User: What surface does this 76-residue minibinder cover on its target, an mRNA interferase from Mycobacteriaceae?

Target: MGRTGLIWRGEVYHVDLGQPIGHEPAFRRPAVVVSVDILNNGPGGLVVVVPITTAGYGLRSHVELEPASSGLGHTSYARCDQLRVVSVERLSSRQGMISPEQMQAIDQALRFVLDL

Starting binder: MYPIKLEYDAKGNEKTAKRVSKQIKEAAKKIAKKSGHLVTAVVIPNGDFLSIYLSASDREALKELIAETFYILINQ

This is the structural model for those sequences.
Amino acid sequence: MGRTGLIWRGEVYHVDLGQPIGHEPAFRRPAVVVSVDILNNGPGGLVVVVPITTAGYGLRSHVELEPASSGLGHTSYARCDQLRVVSVERLSSRQGMISPEQMQAIDQALRFVLDL
Amino acid sequence: MYPIKLEYDAKGNEKTAKRVSKQIKEAAKKIAKKSGHLVTAVVIPNGDFLSIYLSASDREALKELIAETFYILINQ
């Protein structure tokens, strides 16, 4: 049981993407919640997340995140072109919240990727 | 035109995976017929997840496919 309470847009969680083959640790990756809060806390049990990596390629769809309140240890990148619709059960420890400025940058990247 | 990749958590449920895959592919066919453009949805099972690749030869057709795909996913 990795998570309790409500889920808010802009929060960073470790997301459990399933067990790797063999004796390797469970695969977990930080991700930022980008879905609206009514979906996040609704009866469907689904959220939309954007995975976070340390590898930056300068793509318009990748948003640089600072380690501040997000709970990230390094400068990291939200890969807005790799959206994942996951069960809320996949969310484990809450790491923090990205800044309003970073969320605005993610909004712009998503509008670019989704042609909104 | 840039293809869109997304992942959907089917929780390893084969019936859910098959239903979602069929619904997405049917949406792509309807949009292709309506728009007259090439519209493609490739859905590949990957463990508990579906890897979904969406593409179209027209930006408005792709936008519609993306919207329909999210609608399908959130209404399972």

Advisor: It covers an exposed strand edge and the hydrophobic surface beside it. The binder's first strand pairs with the backbone of target L83 and V85, while its second helix reaches target L39, V85 and D115. Target E89 and R90 add charges at the rim. All structures and binding changes here are computed predictions, not measurements. Each variant is compared with the reference, the best design so far, and mutations always refer to the binder.

User: Say we make K11L and R59M, where the old residues form salt bridges with target E89 and D115, respectively. Gain, loss or no real change?

Advisor: A large predicted loss. The binder has no reliable placement, plausibly because neutral side chains cannot keep those bridges, though the mutations' effects cannot be separated.

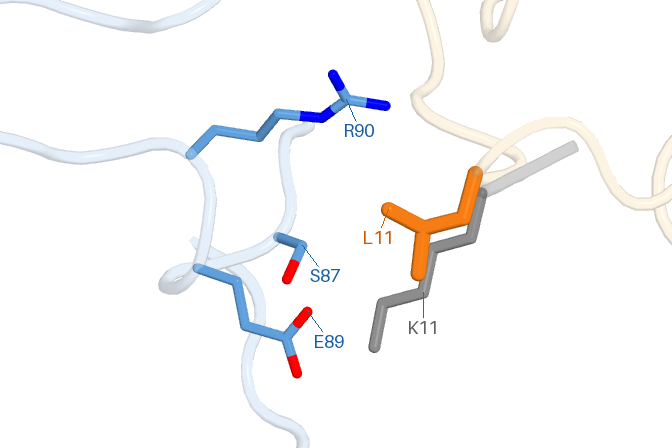
K11L near target S87, E89 and R90, with the old side chain gray, the new one orange and target residues blue. These views use one predicted model apiece and draw its polar contacts as dashes; the discussion ignores those that don't recur across predictions.

User: What happens with D9F? Binder D9 hydrogen-bonds to the target backbone at V85 and S87, touches V86 and forms a salt bridge with R90.

Advisor: Predicted binding drops sharply, and the docking becomes uncertain. Phenylalanine probably brings too much bulk to a site suited to a small, charged hydrogen-bond acceptor.

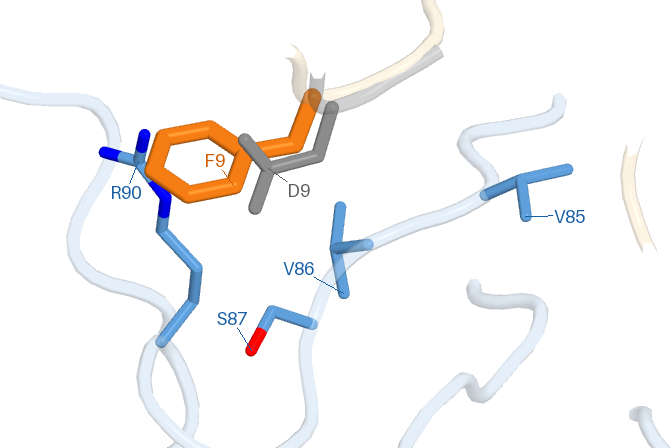
D9F laid onto the reference pose, by target V85, V86, S87 and R90.

User: Good or bad: R59E with L73F? Binder R59 pairs with target D115, and binder L73 rests on target V85.

Advisor: Very bad, by prediction, with no dependable bound arrangement. Glutamate may repel target D115, and the larger ring could also fit poorly.

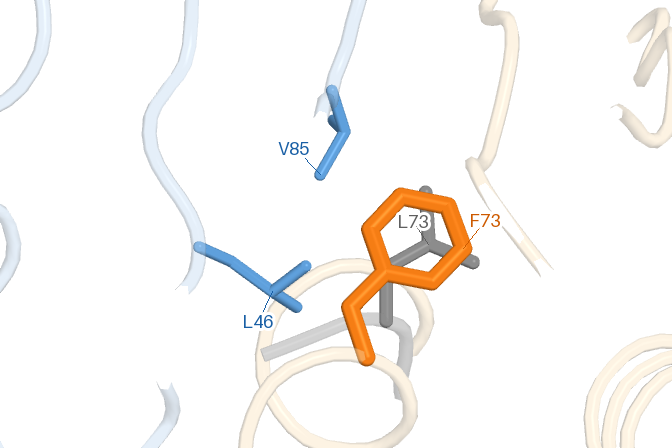
L73F beside target L46 and V85.

User: Evaluate D48S with I74M. The aspartate forms a salt bridge with target R90, and the isoleucine touches target L39.

Advisor: Predicted affinity falls steeply. No clear binding mode remains, so the lost charge pair is only a possible cause, and methionine may contribute.

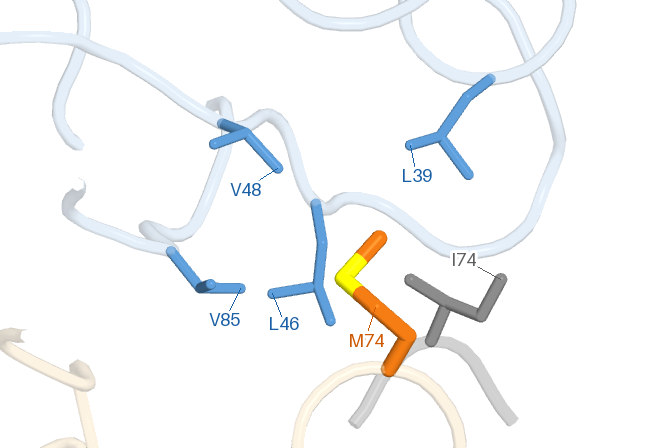
I74M among target L39, L46, V48 and V85.

User: Gain or loss from L62K with I74F? Both are in the binder's second helix, where L62 has no consistent partner and I74 meets target L39.

Advisor: A large predicted gain, making this the reference. Binder F74 spans target L39, L46, V48 and V85, binder K62 reaches target D115, and binder Y2 now touches target F112. The ring probably fills the hydrophobic patch more completely, while lysine suits an acidic neighbour. Neither can take sole credit.

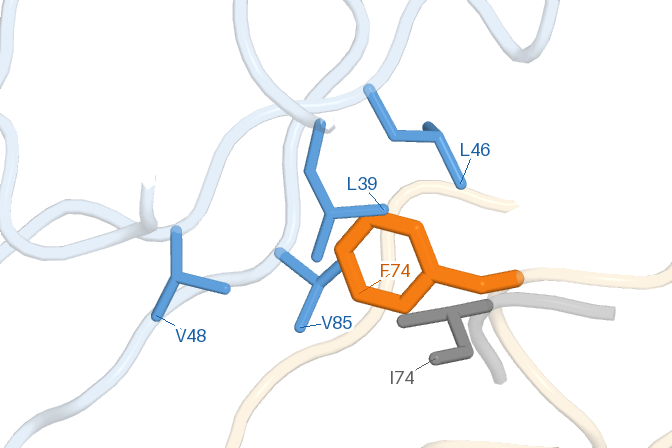
I74F with target L39, L46, V48 and V85.

User: What happens with K5V and D48Y? Binder K5 grazes target D81 and L83, while binder D48 pairs with target R90.

Advisor: Modelled binding decreases. The valine stays peripheral, the tyrosine lies against target Q19 and P20, and binder Y2 leaves target F112. The new packing may not repay the lost salt bridge.

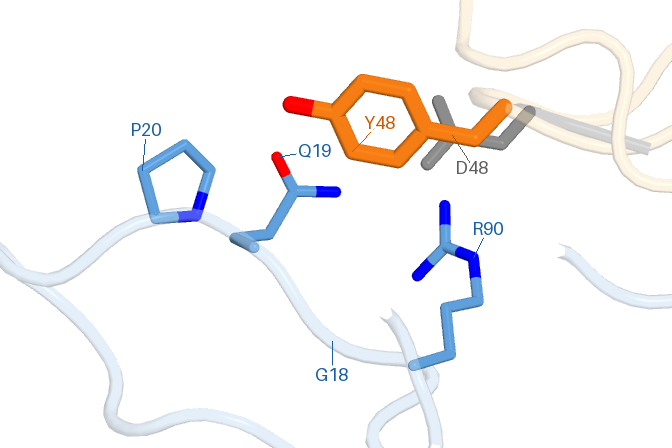
D48Y near target G18, Q19, P20 and R90.

User: Is G47A with F70L good or bad? The loop glycine has no stable target contact, and the phenylalanine only brushes target V48 and V85.

Advisor: Very bad in the prediction, which cannot place the binder reliably. Such sparse contacts don't explain it, although the loop may need glycine's backbone freedom.

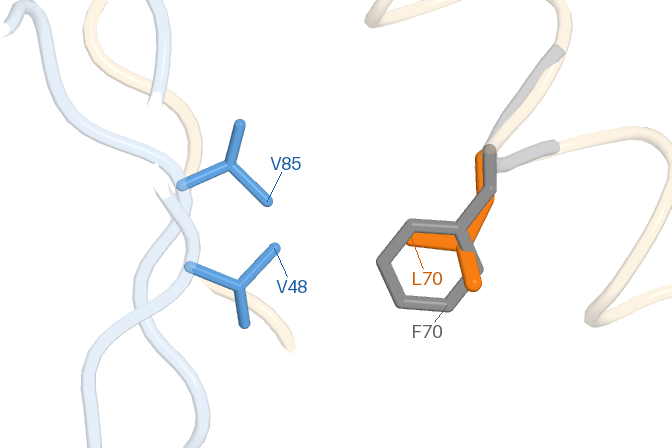
F70L beside target V48 and V85.

User: Evaluate F70L paired instead with L6V. Binder L6, on the first strand, sits against target L83.

Advisor: Computed affinity decreases. Binder V6 skims target L83 and V85, and binder L70 hardly reaches V85. Smaller side chains probably loosen the packing, despite new contacts from binder Y2 to target D81 and binder I4 to target L83. The complex holds with F70L here, suggesting that G47A contributed to the previous result.

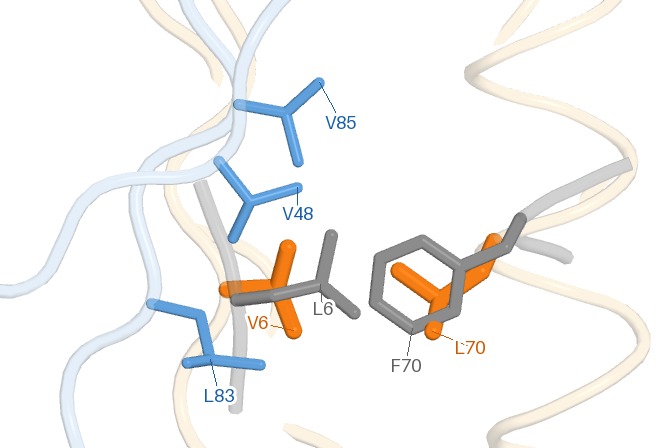
L6V and F70L with target V48, L83 and V85.

User: Say we make K63H and F74M. The lysine touches target L116, and the ring covers target L39, L46, V48 and V85. Gain or loss?

Advisor: A predicted loss. Binder H63 keeps target L116 and hydrogen-bonds to the backbone of target D115, but binder M74 misses target V48. Binder Y2, I4 and L73 also lose contacts. Flexible methionine may seat the helix less firmly than a broad ring, though histidine could share the blame.

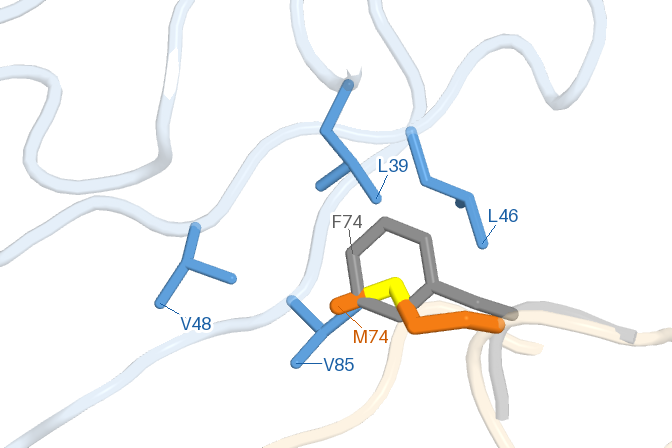
F74M among target L39, L46, V48 and V85.

User: What happens with Y2I and K5R? The tyrosine lies on target F112, and the lysine lightly touches target D81 and L83.

Advisor: Predicted binding stays about level, so the reference stands. Binder I2 finds no lasting partner, R5 remains marginal, and I4 loses target V113. A new salt bridge from binder K62 to target D115 may compensate.

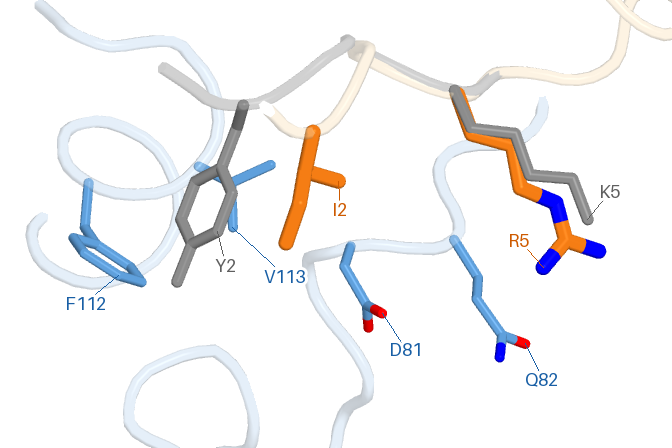
K5R and Y2I near target D81, Q82, F112 and V113.

User: Good or bad: L6H with F49Y? The leucine contacts target L83, and the phenylalanine, on the binder's third strand, contacts target V86 and R90.

Advisor: Very bad for predicted binding, with no trustworthy placement. Both mutations put polar groups into packed positions, where shedding water may be costly.

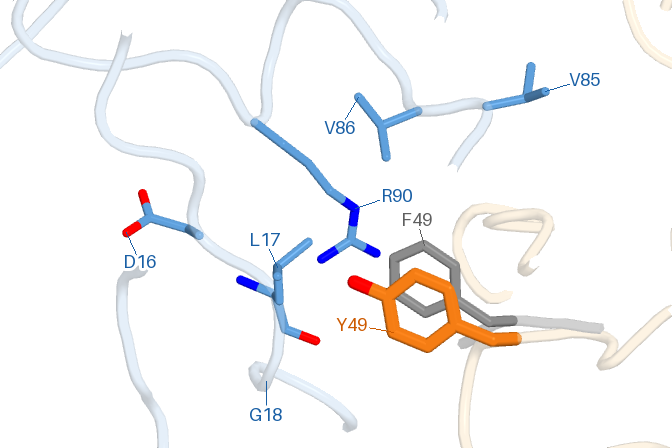
F49Y laid onto the reference pose, near target L17, V86 and R90.

User: Evaluate F49Y with N46Y instead. Binder N46 has no regular target contact.

Advisor: Expected affinity decreases. Binder Y49 retains target V86 and R90, while binder Y46 meets target P20 and I21, hydrogen-bonding to the latter's backbone. Binder E7 gains a salt bridge with target R84, but binder Y2 and I4 release target F112 and V113. Gains at one end may come at the other's expense.

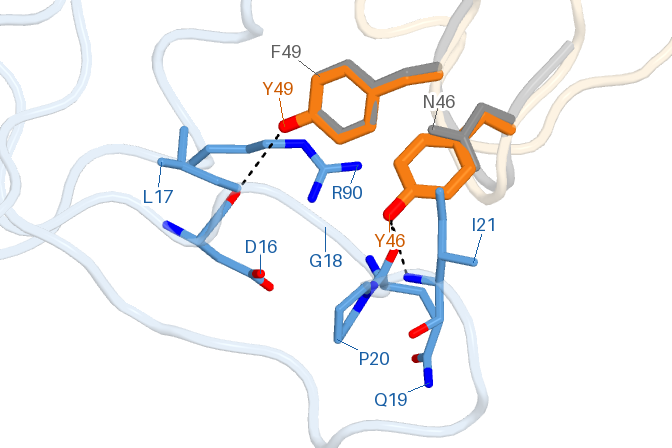
F49Y and N46Y with target L17, P20, I21 and R90.

User: Gain or loss from L6V with E7P? Binder L6 touches target L83, while binder E7 rests on target R84 and pairs with the backbone of L83 and V85.

Advisor: A large computed loss, leaving no convincing complex. L6V has appeared in a docked variant, so suspicion falls on proline, which lacks the amide hydrogen needed for strand pairing.

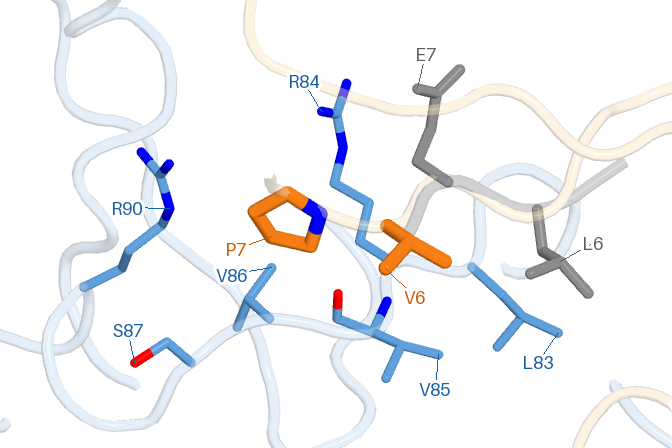
E7P and L6V laid onto the reference pose, along target L83, R84 and V85.

User: What does Y2R alone do? This loop tyrosine leans on target F112.

Advisor: Predicted binding increases, and this becomes the reference. Arginine keeps that packing, hydrogen-bonds to the backbone of target F112 and forms a salt bridge with target D115, as binder K62 now does too. Its long stem and positive tip appear to suit this mixed hydrophobic and acidic surface.

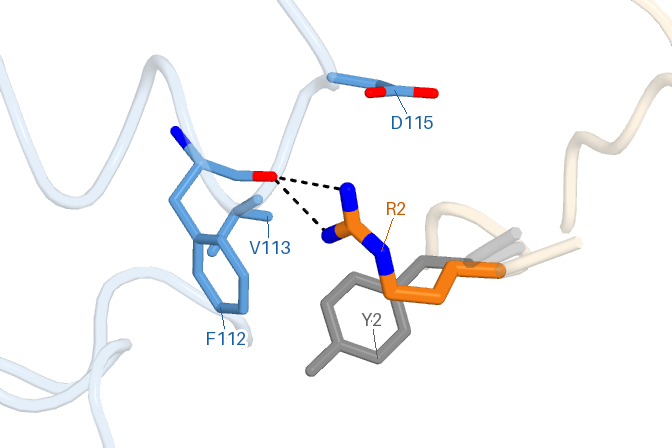
Y2R beside target F112, V113 and D115.

User: Good or bad: R2M with K62W? Both old residues pair with target D115, and the arginine also holds target F112.

Advisor: Bad, as modelled. Methionine keeps only the packing against target F112. Tryptophan contacts target L114 and D115 and hydrogen-bonds to the L114 backbone, while binder K63 loses target L116. Added bulk apparently cannot replace the salt bridges.

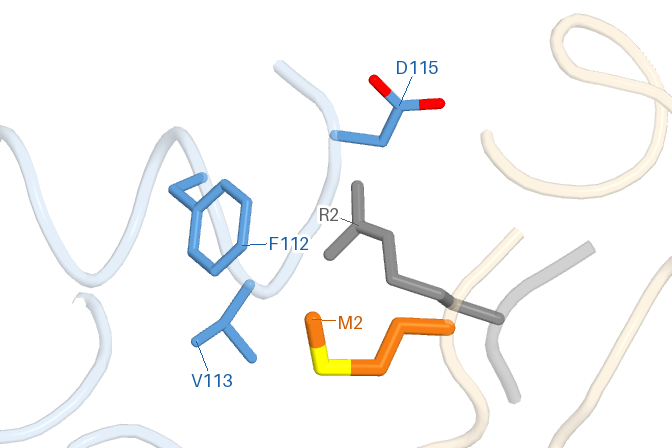
R2M beside target F112, V113 and D115.

User: Evaluate R2V with L73E. The arginine engages target F112 and D115, and the leucine covers target V85.

Advisor: Predicted affinity drops greatly, and the binder's position is unresolved. Valine cannot reproduce arginine's polar bonds, and glutamate probably puts a charge against hydrophobic surface.

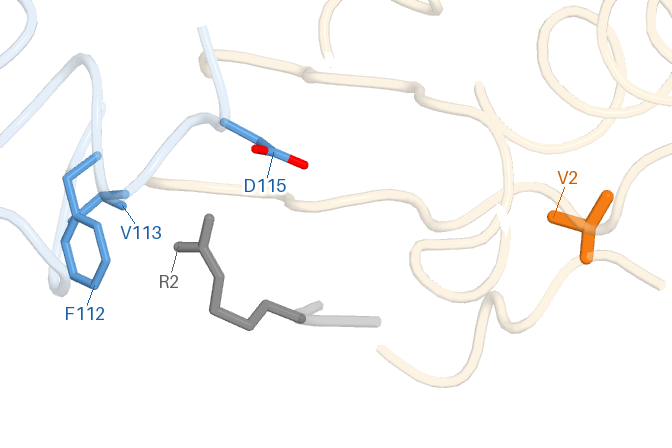
R2V laid onto the reference pose, near target F112, V113 and D115.

User: Say we introduce I4L and T16L. Binder I4 now touches target L114, while T16, in the binder's first helix, makes no persistent target contact. Gain or loss?

Advisor: A predicted gain, giving a new reference. Binder L4 still touches target L114, and binder L16 has no steady partner, so the contacts don't explain it. A subtly better fit or leucine's preference for helices might contribute.

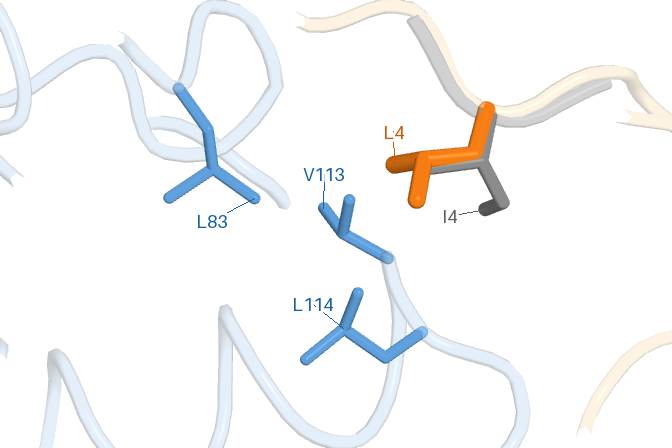
I4L with target L83, V113 and L114.

User: What happens with R2Y and L4F? The arginine bonds to target F112 and D115, and the leucine meets target L114.

Advisor: Computed binding decreases. Binder F4 spreads over target L83, V113 and L114, and binder L6 gains target V85. However, binder Y2 disengages, K62 loses its bridge to target D115, and K63 leaves target L116. Wider hydrophobic contact again seems a poor trade for charge pairing.

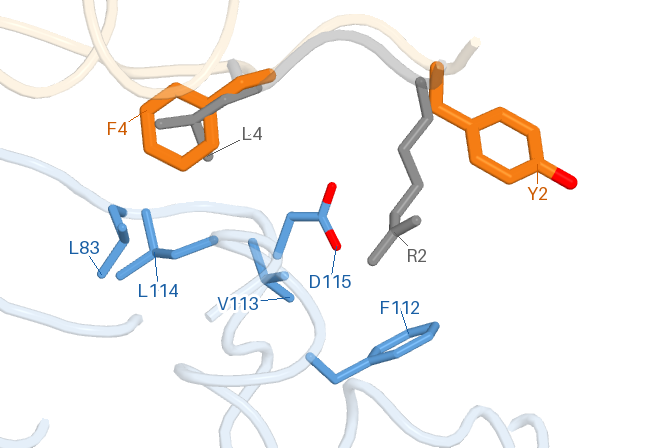
L4F and R2Y near target L83, F112, V113, L114 and D115.

User: Which design ranks best, and what does this target want?

Advisor: The best carries Y2R, I4L, T16L, L62K and I74F. It has a confidently modelled interface and is predicted to bind far better than the start.

Its sequence: MRPLKLEYDAKGNEKLAKRVSKQIKEAAKKIAKKSGHLVTAVVIPNGDFLSIYLSASDREAKKELIAETFYILFNQ

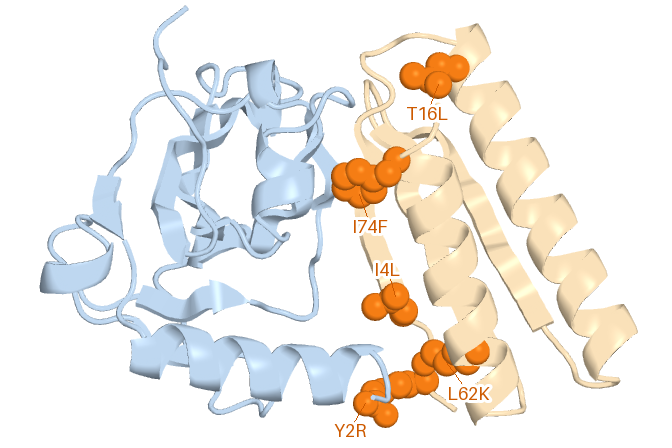
The final complex, with the target pale blue, the binder pale orange and side chains that differ from the start as orange spheres.

The predictions favor a binder strand that pairs with target L83 and V85 through E7 and D9, flanked by hydrophobic L4, L6 and Y8. On the binder's second helix, they favor aromatic F74 over target L39, L46, V48 and V85, with nonpolar F70 and L73 against target V85 and I66 against target L114.

Around that core, they favor complementary charges. Binder D9 and D48 pair with target R90, beside binder F49, while binder R2, R59 and K62 surround target D115.

They disfavor proline in the pairing strand, a bulky ring at binder position 9, smaller or polar replacements in the core, and trading salt bridges for extra packing. Most of these cautions come from paired mutations, so they are less certain for any single position.